# Side-chain changes in a nanobody designed against a Leptospira regulator

The target was a metal-sensitive transcriptional regulator from Leptospira, or possibly one domain of it: MAISEEKTKLVHRLNRIQGQLQAIKNSILNEETDCENAILLLKASQQAMKKFGEAYIQDHLETCFKEKKSQTHLEADVKKAIKAAFNL

The binder began as this nanobody (VHH): DVQLVESGGGLVQPGGSLRLSCAASGDISSFYNMGWYRQAPGKQRELVATILDEDDAVYADSVKGRFTISRDNAKNTVYLQMNSLRPEDTAVYYCNAFVFNGGDRLEEYWGQGTLVTVSS

The predicted pose of the binder on its target:
């Protein structure tokens, strides 16, 4: 089954986060780098994770609206998404 | 194999501008965490700027508002536009990126560096 363009974009966001985490690891192991580099990269990864969460929830909601679900199921899915967004 | 080649360094007066270029040996859409670091003599290498996503980036506080990182996928090149340069910006500037090597681990790659000297 082919992966949708939207799912591919979500995986791409995770790959960026992996790169940022790998950069943090390398910064810790490399004594030639400024200690503040890891903190700056950590801030970048936090922003990237929040952006991923927003994109992930949005993709889930779009899928729900394209499916022929009852109004009760759609309402429940939206409520779950709102709760998840406020916990990011 | 992955190669990153920097260019655009040189001597410039305080208040001047330079644009650094980092040419990549492949399609930069598959490169992650592309960015710029710098190292002044006797100092540790510091992160200058890194691409966060297509429209956004993260900058060190010391360069915010003066430096802009960007990329041009058609030319497989990442740029660092440096404006309002100061003597403390004098350093060797390095391009950096991460690429998958066929596994689940991203490997880090560096260019050879380009020297920027800001002095009267």

The site was mostly helical. One stretch of the target, from His12 to Asn26, was largely polar but included the small residues Gly19 and Ala23. Beyond a loop bearing Thr33 and Asp34, another helical stretch offered the hydrophobic Leu40, Leu41, Ala44 and Ala48, followed by the positively charged Lys51. In the starting model, the binder's CDR1 and CDR3 loops met the first stretch and CDR2 met the second, while its framework lay against the target's loop and the helix just after it.

All structures and binding effects described here were computed, and none was measured. Residues are numbered sequentially along each chain, not by an antibody scheme. Each variant was made from the running best and compared with it, beginning with the starting design.

Variant 1. Tyr32Asn + Leu52Thr + Val58Thr was disfavored by the calculation. In CDR1, Tyr32 had hydrogen-bonded to the target's His12 and Asn15 and rested against Arg16. In CDR2, Leu52 had covered target Ala44 and Gln47, and Val58 had covered Leu40 and Ala44. Small polar replacements may have given up useful packing, but the variant could not be placed reliably, so its own contacts were unknown.

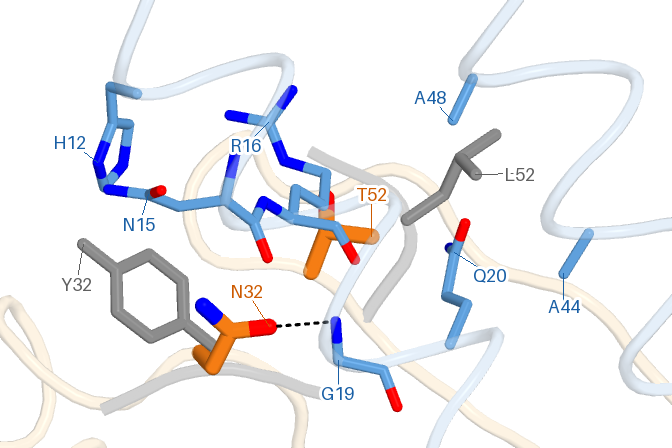
Tyr32Asn and Leu52Thr with target His12, Asn15, Arg16, Gly19, Gln20, Ala44 and Ala48, showing old side chains in gray, new ones in orange and target residues in blue. Here and below, any dashes link polar atoms that lie close in one sampled model; the text goes by what most predictions agree on, which may be fewer bonds.

Variant 2. For Tyr32Ile + Asn33Lys + Phe98Leu + Leu106Ile, the predicted effect was strongly negative. The binder's Asn33 had sat against target Gly19 and Gln20, while in CDR3 Phe98 had touched target Gln22 and Ala23, and Leu106 had touched Gln18. No trustworthy pose emerged. Isoleucine cannot supply tyrosine's side-chain hydrogen bonds, and a long lysine may have fitted poorly so near the helix, though no single change could be blamed.

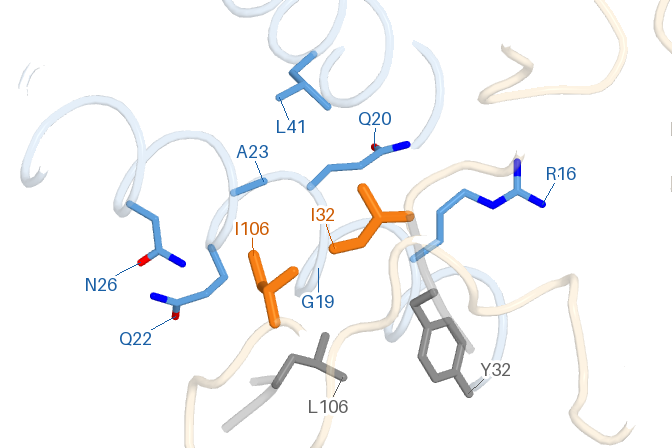
Tyr32Ile and Leu106Ile with target Arg16, Gly19, Gln20, Gln22, Ala23 and Asn26.

Variant 3. Leu52Phe + Asp56Asn + Phe100Thr was strongly disfavored. Asp56 in CDR2 had formed a salt bridge with the target's Lys51, and Phe100 in CDR3 had leaned on target Asn15. The changes removed that charge and that ring while adding bulk at binder position 52. Any of these could have mattered, and the new pose was too uncertain to tell them apart.

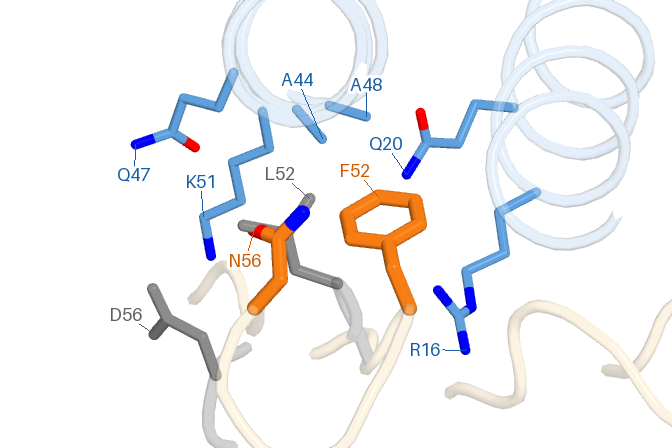
Leu52Phe and Asp56Asn, laid onto the earlier design's pose, with target Ala44, Gln47, Ala48 and Lys51.

Variant 4. Tyr32Ser + Asp56Tyr + Tyr59Thr had a negative predicted effect. Serine was probably too short to keep the bonds from the binder's Tyr32 to target His12 and Asn15, and a tyrosine at 56 lacked the charge to pair with target Lys51. Tyr59 in CDR2 had only grazed target Leu40. The calculation did not settle on a placement, so this reading rests on the old contacts.

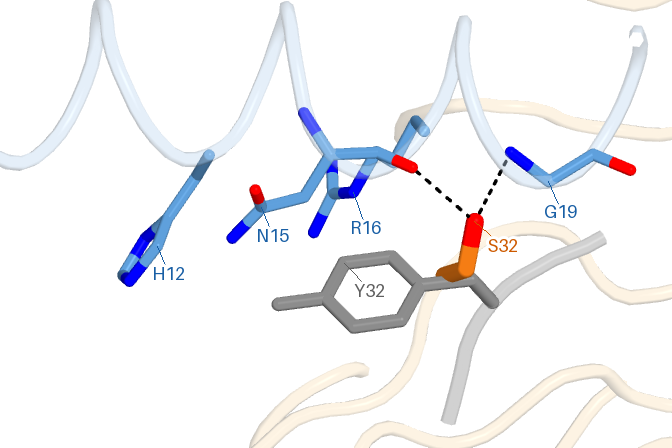
Tyr32Ser with target His12, Asn15, Arg16 and Gly19.

Variant 5. With Asn33Thr + Leu52Lys + Leu106Tyr, the predicted effect was large and negative. The binder's Leu52 had offered a hydrophobic surface to target Ala44 and Gln47, and burying a lysine there could be costly, especially near the target's own Lys51. The residues that had met target Gly19, Gln20 and Gln18 changed too, and without a dependable pose the cause stayed open.

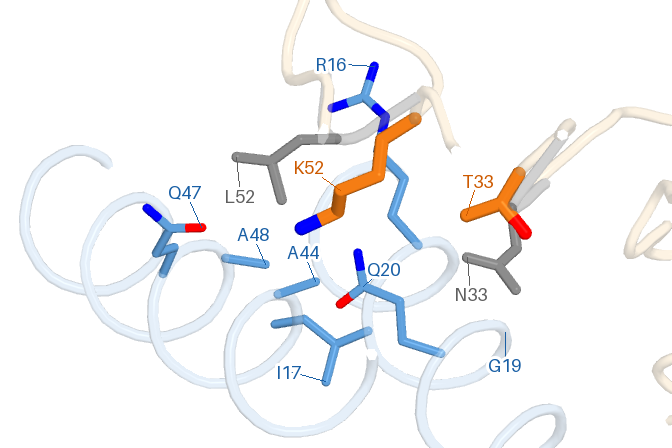
Leu52Lys and Asn33Thr, laid onto the earlier design's pose, with target Arg16, Gly19, Gln20, Ala44, Gln47 and Ala48.

Variant 6. Ser30Pro + Val99Arg + Leu106Phe was favored by the calculation and became the running best. Ser30 in CDR1 had made no lasting contact, whereas Pro30 lay against the target's His12 and hydrogen-bonded through its backbone to Arg16. Binder position 106 moved from target Gln18 to Gln22 and Ala23, and position 99 held no steady contact before or after. The whole pose shifted as well: the binder's Tyr32 lost its bonds to His12 and Asn15, its Phe31 reached His12, and its Asn33 and Leu52 backbone engaged Arg16. The gain may have come from this reseating as much as from any one side chain.

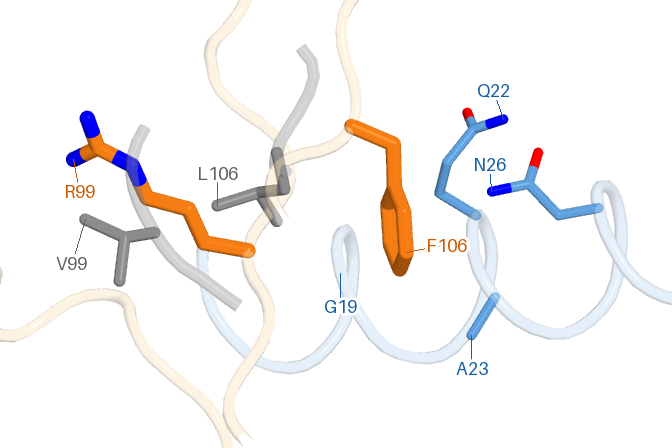
Leu106Phe and Val99Arg, with the old binder laid onto the new pose, beside target Gly19, Gln22, Ala23 and Asn26.

Variant 7. Tyr32Arg + Leu52Phe + Asp53Gln + Val58Thr was heavily disfavored. In the running best, Asp53 formed salt bridges with the target's Arg13 and Arg16, Leu52 nestled against target Arg16, Ile17 and Ala48, and Val58 covered Leu40 and Ala44. Removing an acid and adding an arginine near a positive patch plausibly spoiled the charge match, and phenylalanine may have been too bulky. No reliable pose was available to check either idea.

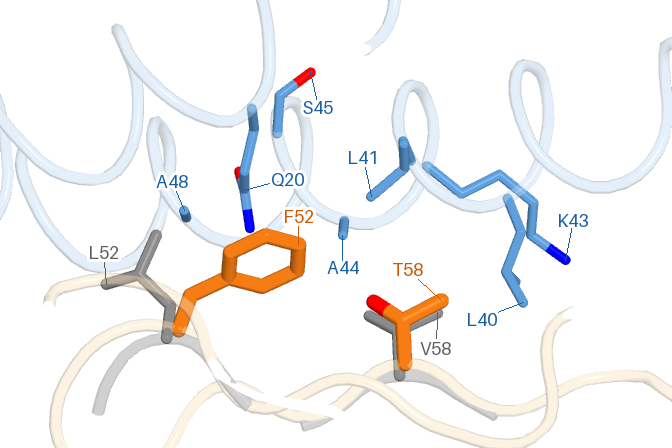
Leu52Phe and Val58Thr, laid onto the earlier design's pose, with target Gln20, Leu40, Leu41, Ala44 and Ala48.

Variant 8. Phe106Val, made alone, had a positive predicted effect and was carried forward. Valine kept the ring's contacts with the target's Gln22 and Ala23, and added both packing and a backbone hydrogen bond to Asn26. Nearby, the binder's Asn101 and Gly103 gained hydrogen bonds to target Gln22. The smaller side chain seems to have let CDR3 settle more closely against the helix.

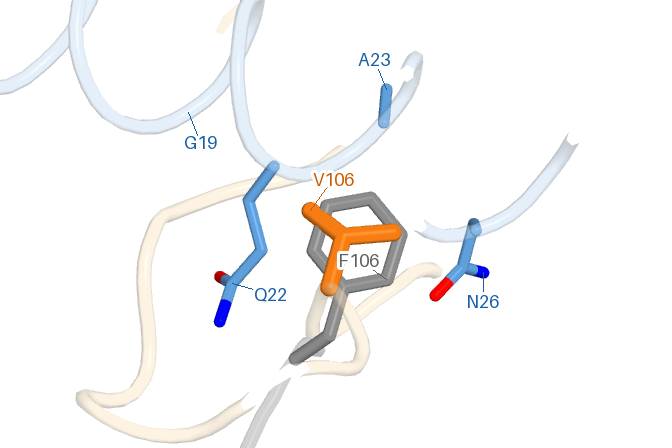
Phe106Val with target Gly19, Gln22, Ala23 and Asn26.

Variant 9. The predicted effect of Phe98Leu + Phe100Leu + Arg105Phe, all in CDR3, was strongly negative. Phe98 had spanned the target's Gly19, Gln20 and Ala23, and Phe100 had covered Gln18 and Gln22. Arg105 had touched target Leu29 and hydrogen-bonded to Asn30 and, through its backbone, to Gln22. Glycine and alanine leave room on a helix for a flat ring, so losing Phe98 may have hurt, as may losing the arginine's polar reach. The variant's own placement was unresolved.

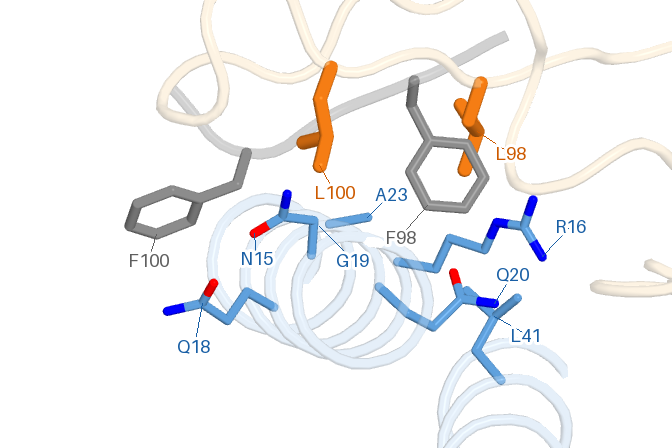
Phe98Leu and Phe100Leu with target Asn15, Gln18, Gly19, Gln20 and Ala23.

Variant 10. Phe31Asp + Leu52Ile + Phe100Leu + Val106Phe was favored, and all four changes entered the running best. Where the binder's Phe31 had simply rested on target His12 and Asn15, Asp31 hydrogen-bonded to both. Ile52 kept the backbone bond to target Arg16 and the contact with Ala48, but otherwise moved from Arg13, Arg16 and Ile17 to Ala44, Gln47 and Lys51. Leu100 still covered target Gln18 and Gln22, while the restored Phe106 gave up Asn26. Elsewhere the binder's Asn33 gained a hydrogen bond to target Gln20, and its Asp53 lost the salt bridge to Arg16. Since valine had been preferred at 106 when tested alone, the other changes may have outweighed a cost there.

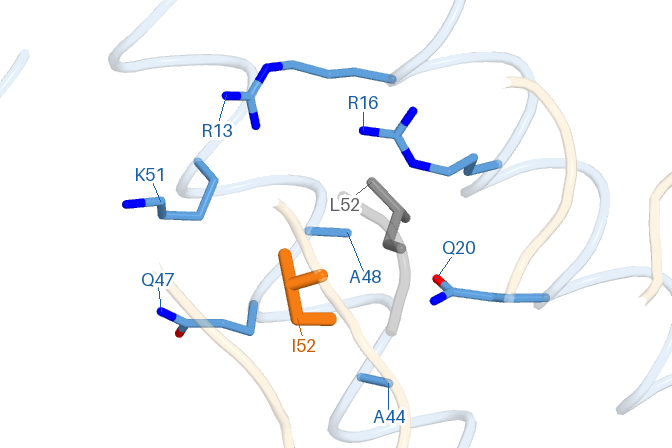
Leu52Ile with target Arg13, Arg16, Ala44, Gln47, Ala48 and Lys51.

Variant 11. Asn33Asp + Phe98Trp + Phe106Ile was disfavored by the calculation. Asp33 kept the hydrogen bond to the target's Gln20 but lost the one to the backbone of Arg16, probably because aspartate lacks asparagine's amide donor. The larger Trp98 left target Gly19, Gln20 and Ala23 for Leu41, and Ile106 touched Gly19 and Gln22 instead of Gln22 and Ala23. The binder's Asp31 also lost its bonds to target His12 and Asn15, so several losses could have contributed.

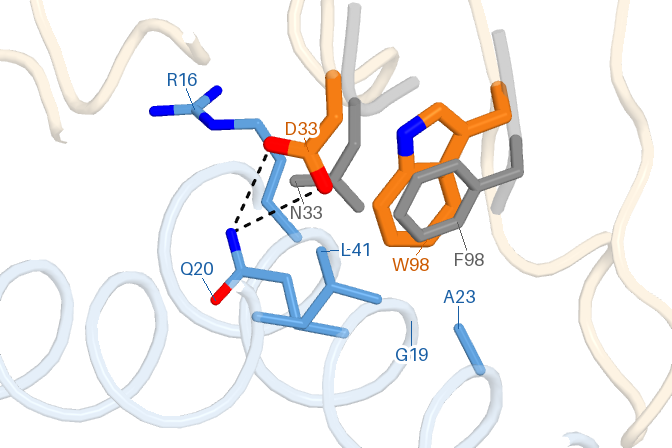
Phe98Trp and Asn33Asp with target Arg16, Gly19, Gln20, Ala23 and Leu41.

Variant 12. For Ser29Asn + Met34Leu + Gly102Pro + Gly103Arg, the predicted effect was about neutral, and the running best stayed. None of these CDR1 and CDR3 positions touched the target consistently, before or after, which likely explains why such different side chains were tolerated. A new contact between the binder's Asp56 and target Lys51 brought no evident benefit.

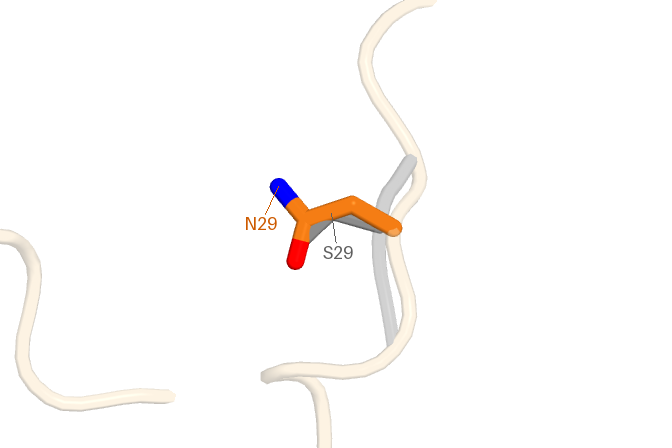
Ser29Asn, with no target residue close enough to be drawn.

Variant 13. Asp53His + Asp56Gly + Arg99Ser + Phe106Val was strongly disfavored. The binder's Asp53 had formed salt bridges with target Arg13 and Lys51, and its Asp56 had hydrogen-bonded to Gln47. Arg99 had only brushed target Gly19, and valine at 106 had been favored in an earlier background. That makes the loss of the CDR2 acids the likeliest cause, although it was not tested separately and the variant had no credible pose.

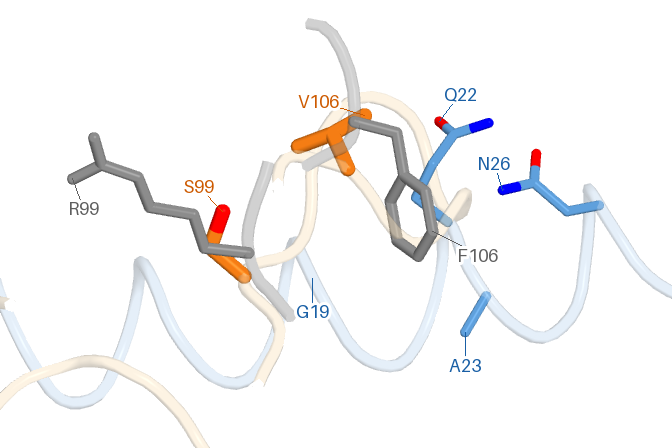
Phe106Val and Arg99Ser, laid onto the earlier design's pose, with target Gly19, Gln22, Ala23 and Asn26.

Variant 14. Pro30Tyr + Asp31Tyr + Asn33Tyr + Phe106Asn had a large negative predicted effect. The compact CDR1 residues had made a network of hydrogen bonds with the target's His12, Asn15, Arg16 and Gln20, which three bulky tyrosines probably could not reproduce. Asparagine at 106 also removed the ring that had covered target Gln22 and Ala23. Where this variant would sit remained unclear.

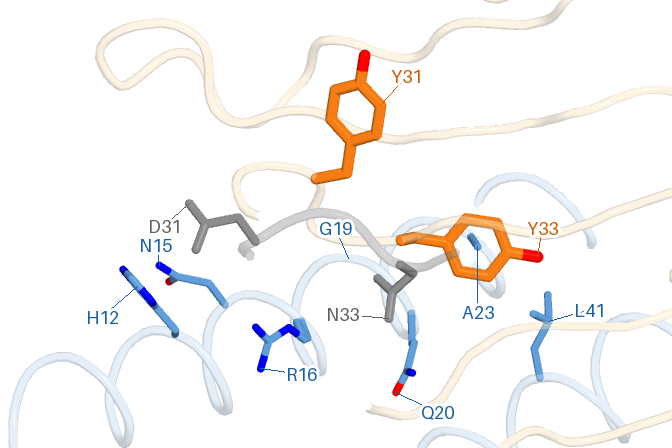
Asn33Tyr and Asp31Tyr with target His12, Asn15, Arg16, Gly19 and Gln20.

Variant 15. Asn33Glu by itself was strongly disfavored by the calculation. Glutamate still touched and hydrogen-bonded to the target's Gln20, but it lost both the packing against Arg16 and the bond to that residue's backbone. In CDR2, Ile52, Asp53 and Asp56 lost packing against target Lys51, Arg13 and Gln47, respectively. Like aspartate before it, glutamate offered no donor for a backbone carbonyl, which suggests that the position needed a short, neutral amide even beside an arginine.

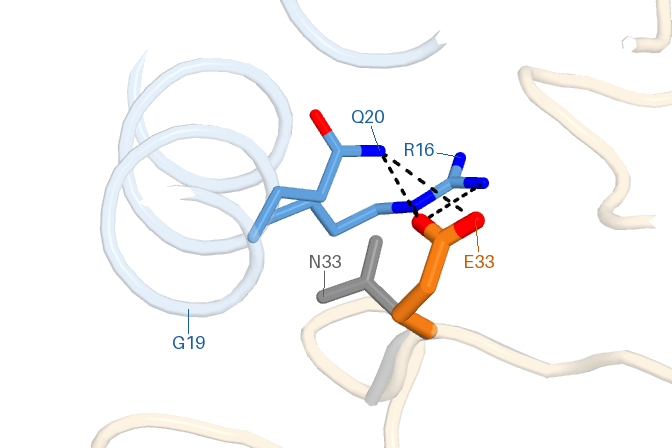
Asn33Glu with target Arg16, Gly19 and Gln20.

Variant 16. Tyr32Phe left the prediction essentially unchanged and was not kept. Either ring made only glancing contact with the target's Arg16. The binder's Tyr32 had lost its original hydrogen bonds when the pose shifted, so its hydroxyl apparently had little left to do.

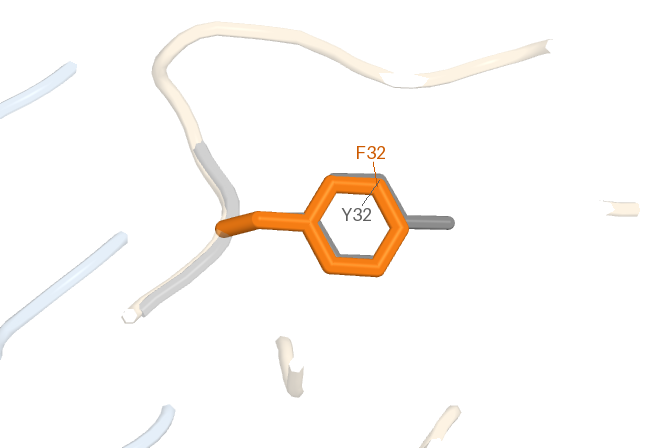
Tyr32Phe, with no target residue near enough to be shown.

Variant 17. Tyr59Phe was neither favored nor disfavored, so tyrosine stayed. Both versions of this CDR2 residue only skimmed the target's Leu40, consistent with a hydroxyl that contributed little to the interface.

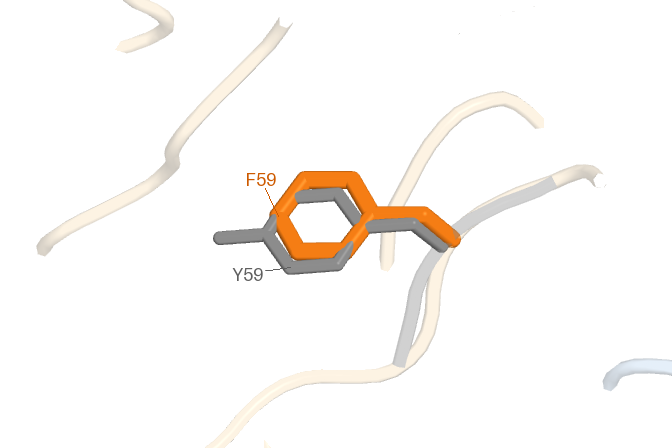
Tyr59Phe, with no target residue within drawing range.

Variant 18. With Glu54Tyr + Leu100Phe + Phe106Tyr, the predicted effect was negative. Glu54 in CDR2 had lightly touched the target's Arg13, and Tyr54 found no stable partner. Binder positions 100 and 106 kept the same neighbors on the target, so their contacts did not explain the result. The cost may have been indirect: the binder's Asp31 lost its bond to target His12, its Ile52 and Asp53 lost packing against Lys51 and Arg13, and its Lys64 came near the like-charged target Lys43.

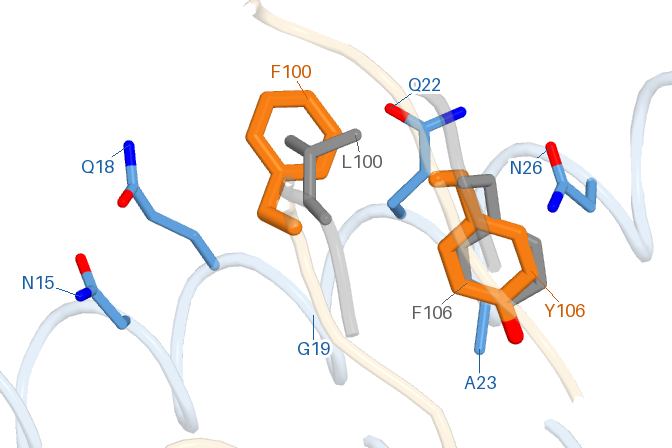
Phe106Tyr and Leu100Phe with target Asn15, Gln18, Gly19, Gln22, Ala23 and Asn26.

The best design overall was variant 10, which the calculation favored by a wide margin over the start. It carried Ser30Pro + Phe31Asp + Leu52Ile + Val99Arg + Phe100Leu + Leu106Phe, and its interface was predicted with confidence.

Its sequence was: DVQLVESGGGLVQPGGSLRLSCAASGDISPDYNMGWYRQAPGKQRELVATIIDEDDAVYADSVKGRFTISRDNAKNTVYLQMNSLRPEDTAVYYCNAFRLNGGDRFEEYWGQGTLVTVSS

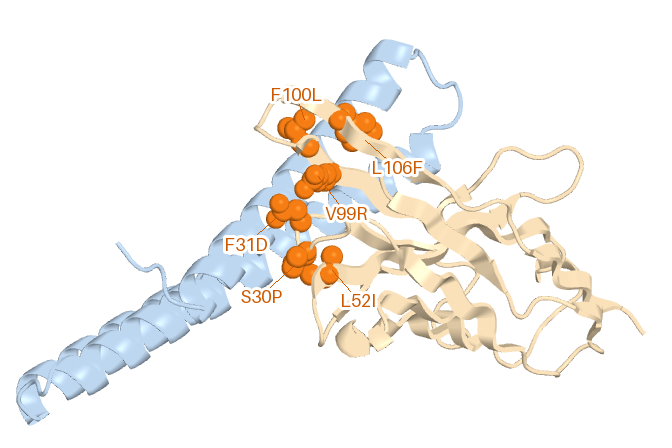
The whole final complex, with the target in pale blue, the binder in pale orange and the side chains that differ from the start as orange spheres.

Against this target, the predictions favored a compact CDR1 able to hydrogen-bond along the polar helix. The clearest case was the binder's Asn33, whose amide reached both target Gln20 and the backbone of Arg16. Pro30 and Asp31 extended the binder's contacts to target His12 and Asn15, though each arrived with other changes. In CDR2, the favored pattern was branched hydrophobic residues at 52 and 58 over the target's Leu40, Ala44 and Ala48, with Asp53 pairing with target Arg13 and Lys51 and Asp56 bonding to Gln47. The framework's Gln44, Arg45 and Leu47, never varied, met target Thr33, Asn37, Leu40 and Leu41.

In CDR3, the predictions favored hydrophobic cover: Phe98 over the target's Gly19 and Ala23, Leu100 on Gln18 and Gln22, and phenylalanine or valine at 106 on Gln22 and Ala23, with valine ahead in the only direct comparison. Binder positions 29, 34, 102 and 103 tolerated the changes tried, and in the final pose the hydroxyls at 32 and 59 looked dispensable. The firmest thing to avoid was glutamate at 33. On the weaker evidence of grouped changes, the predictions also argued against crowding CDR1 with tyrosines, removing the CDR2 acids, putting a polar, charged or aromatic residue at 52, and replacing Phe98 with either leucine or tryptophan.